# A minibinder on a Pseudomonas DUF3757 protein

## The covered surface

The binder covers a patch of β-strands and adjoining loops on a DUF3757 domain-containing protein from Pseudomonas. The strands display a mixture of charged and nonpolar side chains, while the loops carry glycines, a proline and several acidic residues. The binder, a helical protein of 69 residues, meets this surface mainly through helices 1 and 3.

Target sequence: MQNRLATSLAVLTLALAGQAWAETPVLTATCPRAGDINQHPGSEGYTYDAKGPGGSQWTGENPETGIEYKVAFVSASYKASTQAVICDYEGDGDAGIRLTLKAVQDWKPSQDTDWKDGFCKSGETSRCGFSYSALITTQ

Starting binder sequence: NAEARKLAIQYLWSVDREFSDFKDKELLLRIALATFERYLKENGLIKSEKELEEIRGFFRRHFAVYMNQ

Predicted starting complex, target first:
């Protein structure tokens, strides 16, 4: 009886210790600043990119031609169905840019941000920071 | 018409945010575009059929980009 109690206690202790080391790493990011967005001519408009976390890339396109962008950040969104973070930038007149970072695993809003229900409305990218565990393309 | 185009972009971002899980994208486009056109007409933001055709094309092109993300 005492051997079974000691064995049960040891198994329980090992299980708890194992759970402590299984925590996934937490990484953080924000939408790119508007000034860090690169614009390129595309086949039917413009494409956009910016440096993302861990060597990744924010990407987007605008099917309209002819507008040099002058844009400001206005909001971020998280789409759980596609695991994508979306950054929206408004410009003068009809200028607008949408950038996307794909394959964002375990997305969570960072503390002390303006995120509400997967949407963050702010003119400051620092107010829309988020955490994630990995950028993984699924097949 | 720059004002109408800016409004279309803003509206499309909100439609994409609220209806990203809506499976019938063609139906969503039809409803969203009709709603947007009514708004423009009711607010005097479209003055001619030529302008209306231009904004329809603009709206459809941006819808295709945003809703495929």
């Amino acid at each position: 009886m005492q051997n079974r109690l000691a064995t049960s206690l040891a198994v329980l202790t090992l299980a708890l210790a194992g759970q402590a080391w299984a925590e996934t790493p937490v990484l953080t990011a924000t939408c790119p600043r508007a000034g860090d967005i690169n614009q390129h001519p595309g086949s039917e408009g413009y494409t956009y990119d910016a440096k993302g976390p861990g060597g990744s890339q924010w990407t987007g396109e605008n099917p309209e031609t002819g507008i040099e962008y002058k844009v400001a950040f206005v909001s971020a969104s998280y789409k759980a169905s596609t695991q994508a973070v979306i950054c929206d930038y408004e410009g003068d007149g009809d200028a607008g840019i949408r950038l996307t970072l794909k394959a964002v695993q375990d997305w969570k809003p960072s503390q002390d941000t303006d995120w509400k229900d997967g949407f963050c409305k702010s003119g400051e990218t620092s107010r829309c920071g988020f955490s994630y565990s990995a950028l993984i393309t699924t097949q | 018409n720059a004002e109408a185009r800016k409004l279309a972009i803003q509206y499309l971002w909100s439609v994409d945010r609220e209806f990203s899980d809506f499976k019938d994208k063609e139906l969503l486009l039809r409803i969203a575009l009709a709603t947007f056109e009514r708004y423009l007409k009711e607010n005097g933001l479209i003055k001619s059929e030529k302008e209306l055709e231009e904004i329809r094309g603009f709206f459809r092109r941006h819808f295709a980009v945003y809703m495929n993300q």

All structures and binding outcomes here are computed, and none has been measured. Each design is compared with the parent sequence, meaning the best one found up to that point.

## The binder's tail and first helix

Once Q69S is in the sequence, predicted affinity is about the same. The binder's terminal glutamine lies against target R98 and hydrogen-bonds to T100. Serine instead bonds to target R98 and makes a backbone-mediated hydrogen bond with K79, alongside small shifts in the contacts of helix 1. One set of polar interactions appears to compensate for another, and the parent sequence is kept.

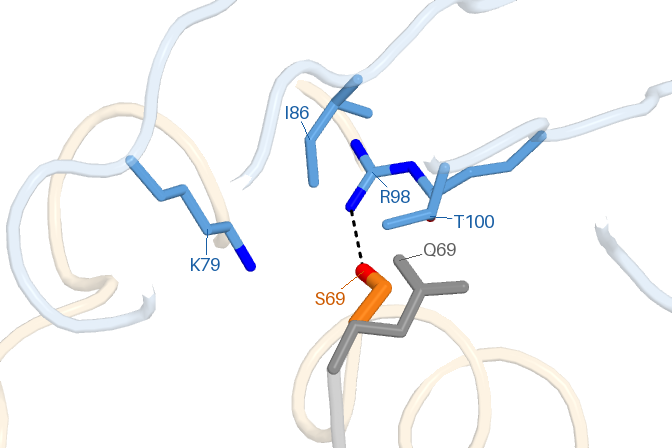
Q69S near target K79, I86, R98 and T100, with the old side chain in gray, the new one in orange and target residues in blue. Throughout, dashed lines are the polar contacts of just the one model drawn; only those that persist from model to model count as bonds in the text.

With K6N/I9L/D16S, predicted binding deteriorates sharply. In the parent's helix 1, K6 grazes the target around E90, I9 rests on target D94, and D16 forms salt bridges with target K79 and R98. The variant cannot be placed on the target with confidence. Removing the aspartate from between basic partners is a plausible cause, but the substitutions are not separated, and all are dropped.

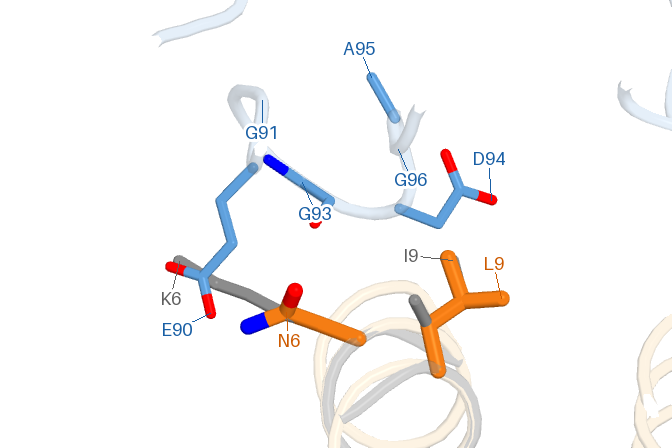
K6N and I9L laid onto the parent's pose, near target E90, G91 and the G93–G96 segment.

What R5E does, in the model, is greatly reduce binding. Binder R5 lies against target D94 and forms a salt bridge with it, whereas the glutamate variant has no reliable bound arrangement. Reversing the charge would put a carboxylate beside an already acidic loop, so repulsion is a likely explanation. Arginine stays.

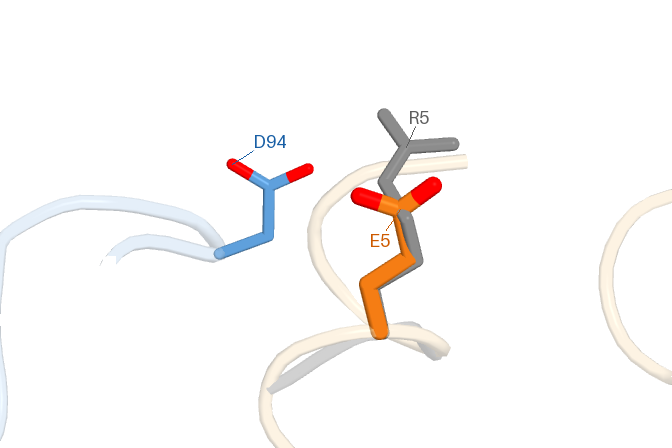
R5E laid onto the parent's pose, beside target D94.

Binding is next computed for R17L/D21L, which hurts it badly. Binder R17 leans on the ring of target F119, and D21, in the loop after helix 1, hydrogen-bonds to target S81. Leucine has neither arginine's reach nor aspartate's ability to accept a hydrogen bond. Either loss could matter, but the model settles on no convincing complex that might distinguish them. The pair is discarded.

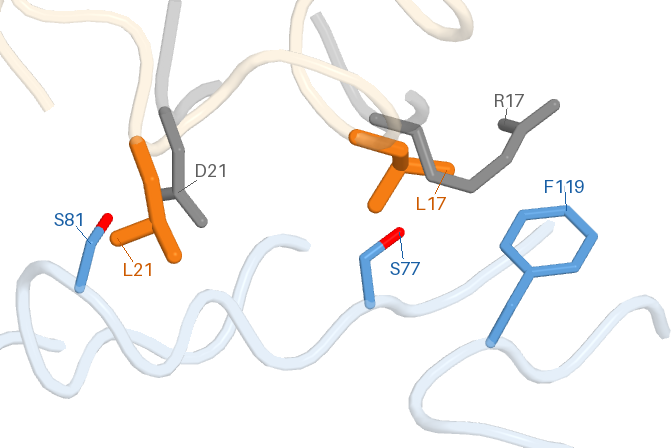
R17L and D21L, with target S77, S81 and F119.

According to the prediction, W13R/S20G makes the binder better at holding the target. The binder's tryptophan lies across target D88, E90 and R98. Arginine keeps the contact with D88 and forms a salt bridge with E90, which suggests that this acidic spot suits a cation better than a large ring. Glycine at binder loop position 20 gives up serine's contact with target K79, while binder Y66 gains a backbone hydrogen bond with target R98. Neither substitution can take sole credit, and both enter the parent sequence.

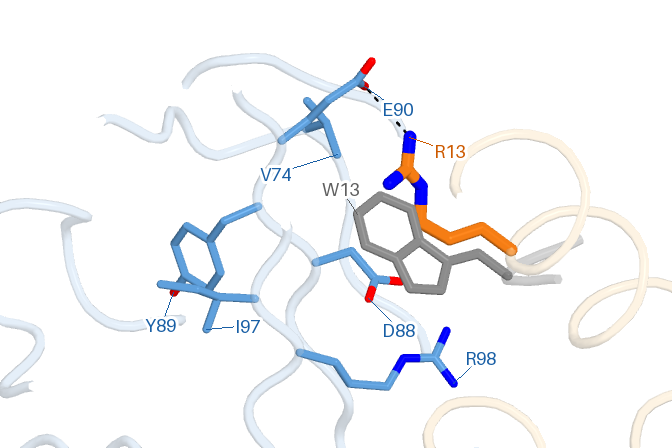
W13R among target V74, D88, Y89, E90, I97 and R98.

## Helix 3 and the surroundings of target E90

When R61P is introduced into the parent sequence, predicted binding is weakened. Binder R61, in helix 3, rests on target P63 and pairs with E64. Proline retains only the P63 contact, and it also lacks the amide hydrogen that a helix needs for regular backbone bonding. New interactions, from binder R5 to target E64 and binder H62 to target N62, apparently do not make up the difference. R61 is retained.

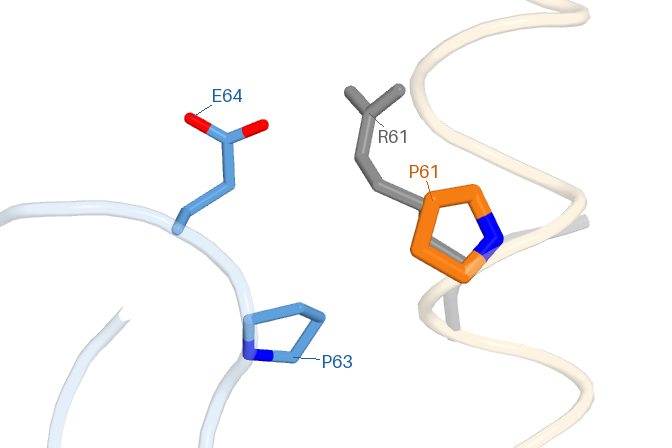
R61P beside target P63 and E64.

Once Q10F is in place, affinity is expected to be lower. Binder Q10, in helix 1, lies against target E90 and hydrogen-bonds to it. Phenylalanine finds no lasting contact, and binder K6 also stops resting on E90. An exposed carboxylate seems to need a hydrogen-bond donor here, which a phenyl ring cannot supply, and the substitution is set aside.

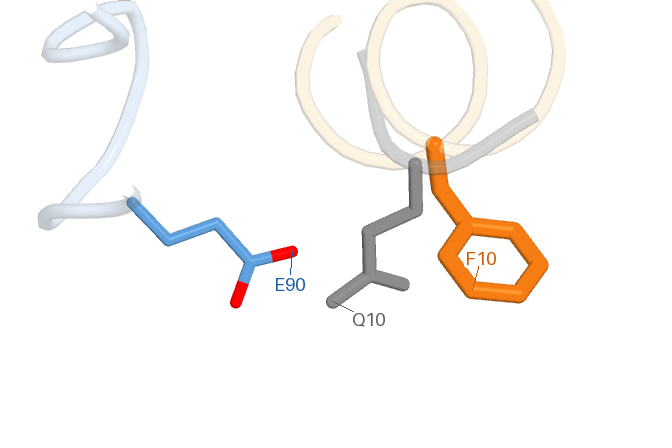
Q10F next to target E90.

For Y66L, computed binding deteriorates relative to the parent sequence. Both side chains reach from helix 3 to target R98, but leucine loses the backbone hydrogen bond that accompanies tyrosine. Binder K6 and Q10 also lose their close packing against target E90. Tyrosine's length and hydroxyl group may therefore help seat the binder as a whole, and it is kept.

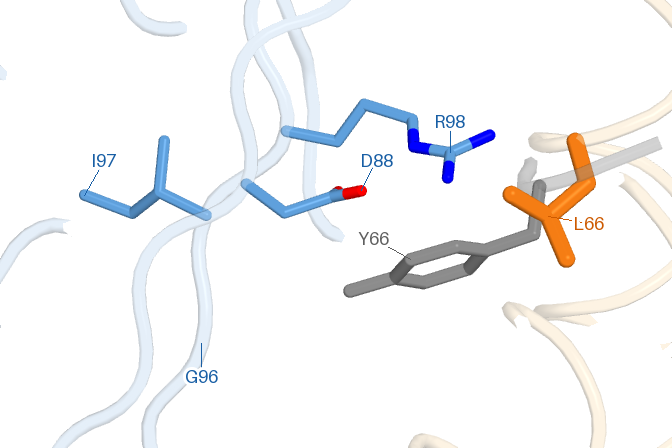
Y66L with target D88, G96, I97 and R98.

The predicted effect of K6V/F58Y/Q69R is to reduce binding considerably. Binder V6 touches target G93 and D94 but gives up lysine's salt bridge with E90, and binder Q10 disengages from E90 too. In helix 3, Y58 keeps phenylalanine's contacts with target E64 and D94 and adds a hydrogen bond to D94. At the tail, R69 still touches target I86, but loses glutamine's contacts with R98 and T100 and brings a positive charge close to K79. Lost attraction and added repulsion could both contribute. None of the three is carried forward.

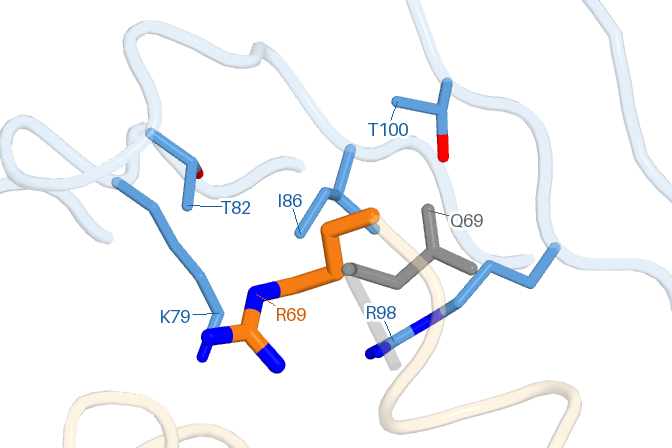
Q69R among target K79, T82, I86, R98 and T100.

Binding is then modelled for V65E, which harms it severely. Binder V65 sits against target E61 and P63, and with glutamate there the complex becomes uncertain. The likely problem is that a compact nonpolar contact is replaced by a negative charge, pressed against a proline ring and close to another glutamate. Valine remains.

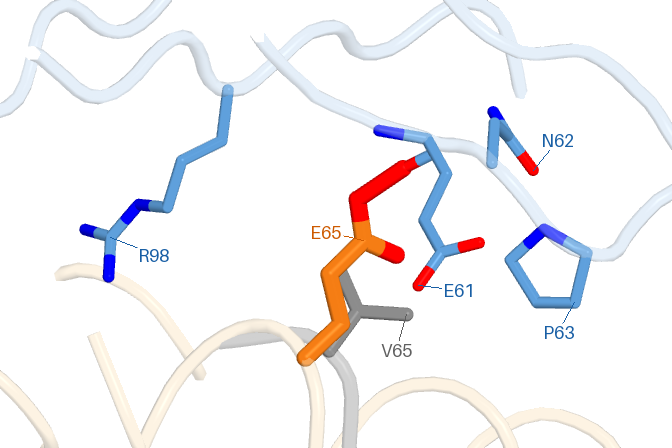
V65E near target E61, N62, P63 and R98.

According to the model, Q10R/Y11F/H62N leaves the binder better able to hold the target. At binder position 10, arginine turns glutamine's hydrogen bond with target E90 into a salt bridge. Position 11 has no persistent target contact as either tyrosine or phenylalanine. In helix 3, the binder's new N62 keeps histidine's contact with target P63 and its hydrogen bond to E64, though it packs less against E64. The added charge pair is the most evident explanation, but it is not tested alone. All three substitutions join the parent sequence.

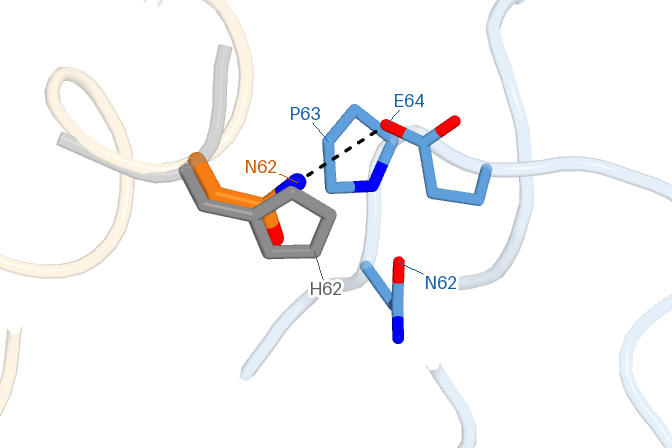
Binder H62N facing target N62, P63 and E64.

When R13S/Q69Y is introduced, modelled binding is greatly weakened. Binder S13 hydrogen-bonds to target D88 but loses arginine's salt bridge with E90, and binder K6 lets go of E90 as well. At the tail, Y69 bonds to target K79 and lies against K79 and I86, abandoning R98 and T100. Thinning the positive charge around E90 probably costs binding, although the tyrosine may share responsibility. The parent sequence is unchanged.

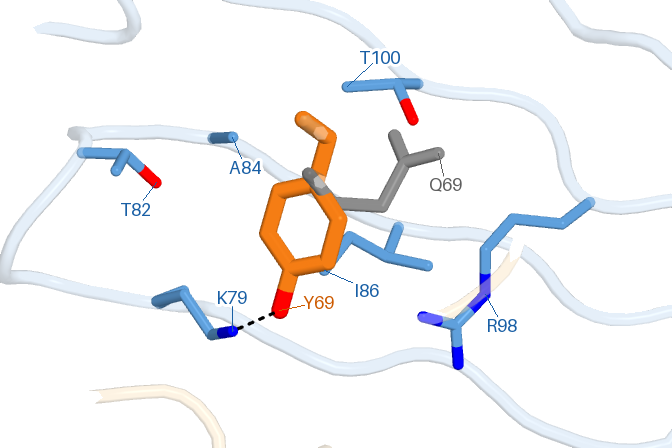
Q69Y among target K79, T82, A84, I86, R98 and T100.

## The target loop from G91 to G96

Once I9R is in the sequence, predicted affinity is higher. In the current parent, binder I9 no longer has a consistent target contact. Arginine reaches from helix 1 into the loop, hydrogen-bonding to the target backbone at G93, D94 and A95, touching G96 and bonding to target N62. Binder K6 gains a salt bridge with target D92 and binder R5 settles against G93, while binder F58 loses touch with D94. A glycine-rich loop leaves its backbone carbonyls accessible, which probably explains the value of a long, positively charged donor. R9 is carried forward.

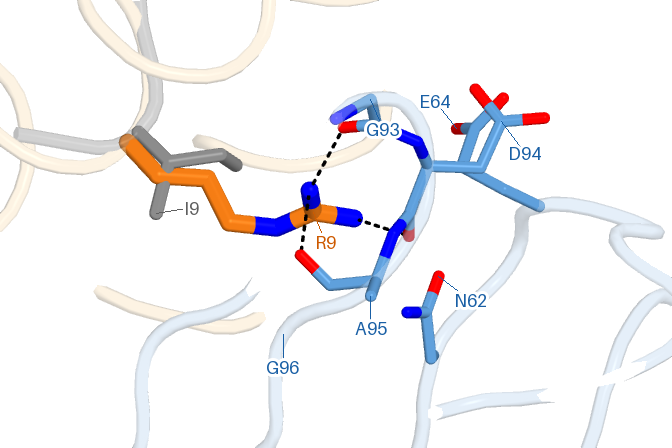
I9R with target N62, E64 and the G93–G96 segment.

With R5A/R9K, predicted binding improves over the parent sequence. Binder A5 gives up the salt bridge with target D94 but lies against both G93 and D94. Binder K9 keeps the hydrogen bond to target N62, now bonds to the backbone of D94 and G96, and packs against both. Binder K6 gains a backbone-to-backbone hydrogen bond with target G93, and binder F58 returns to D94, although binder R10 packs less against E90. The smaller side chains may let helix 1 fit the loop more closely. Both substitutions are adopted.

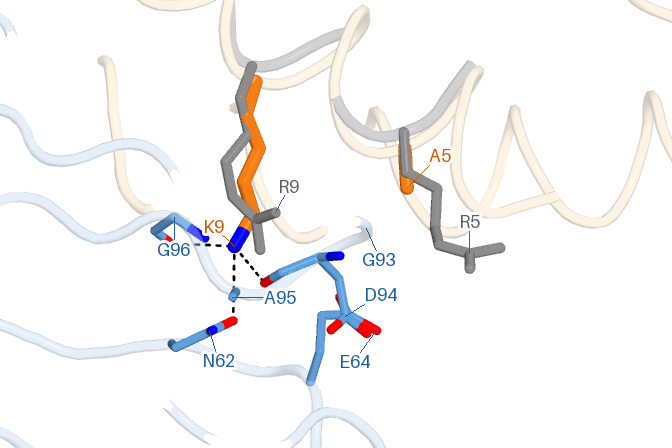
R5A and R9K with target N62, E64 and the G93–G96 segment.

What A5R/T35V does, by the computation, is leave binding much as it was. Binder R5 recovers the salt bridge with target D94 but lacks alanine's contact with G93. Position 35, in helix 2, stays clear of the target as either residue. Unless the two effects cancel, the salt bridge is dispensable, which points to K9 as the likelier source of the preceding gain. The parent sequence stands.

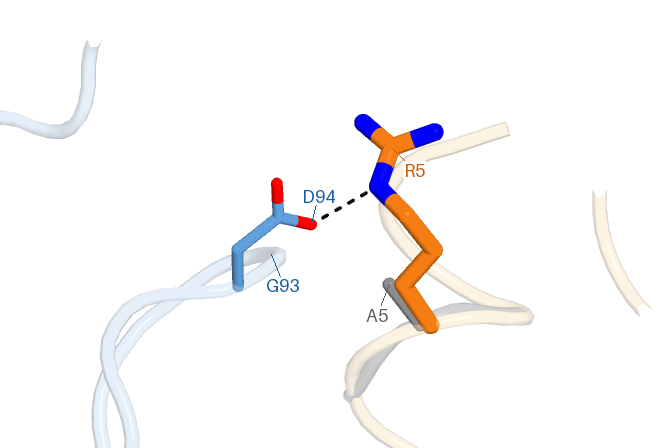
A5R beside target G93 and D94.

Binding is computed for A5R/K9I/R13W, which hurts it greatly. These substitutions restore the starting residues at three positions of helix 1. Binder R5 pairs with target D94 again, but I9 makes none of lysine's bonds to the loop. Binder W13 covers target V74, D88 and E90 without arginine's salt bridge. Binder K6 gains a salt bridge with target E90 and loses its backbone bond to G93. Since A5R was tolerated in the previous design, positions 9 and 13 probably account for the decline, and the design is set aside.

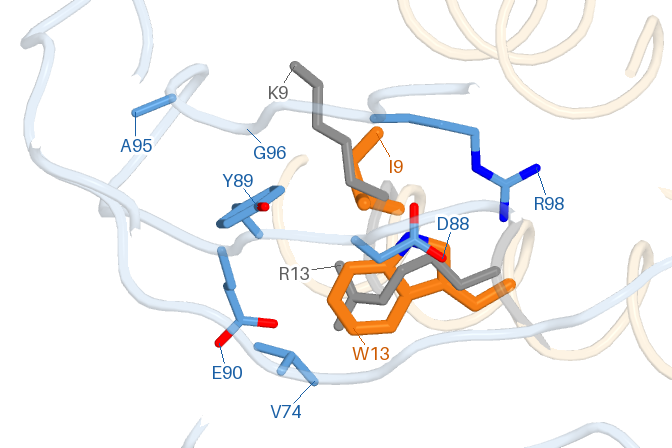
K9I and R13W with target V74, D88, Y89, E90, A95, G96 and R98.

## The interface as a whole

The best design carries R5A/I9K/Q10R/Y11F/W13R/S20G/H62N. It is predicted to bind far better than the starting sequence, and its interface is modelled with confidence.

Final binder sequence: NAEAAKLAKRFLRSVDREFGDFKDKELLLRIALATFERYLKENGLIKSEKELEEIRGFFRRNFAVYMNQ

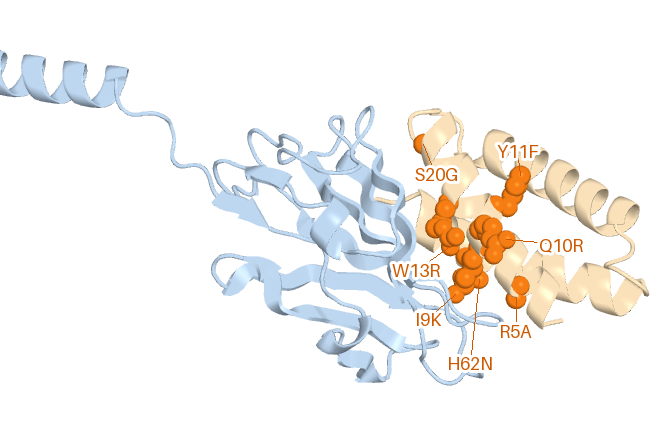
The final complex, with the target in pale blue, the binder in pale orange and side chains that differ from the start as orange spheres.

The predictions favor a basic face on helix 1. Binder position 9 benefits from lysine or arginine, donating hydrogen bonds to target N62 and the loop backbone around D94. Arginines at binder positions 10 and 13 pair with target E90, and binder K6 pairs with D92, though support for these comes largely from combined substitutions. Position 5 accepts alanine or arginine. Further along, the target's chemistry changes, and the favored designs keep binder D16 against target K79 and R98, binder R17 on F119 and binder D21 bonded to S81.

On helix 3, the predictions favor R61 for pairing with target E64, a compact nonpolar V65 against target P63, and Y66 at target R98. Binder F58 and N62 complete the contact with the target loops, and the tail accepts a neutral polar glutamine or serine at position 69.

They disfavor glutamate at binder positions 5 and 65, phenylalanine at 10, proline at 61 and leucine at 66. Less certainly, they also argue against nonpolar residues in place of K9 and R13, and against a positive charge at the tail beside target K79.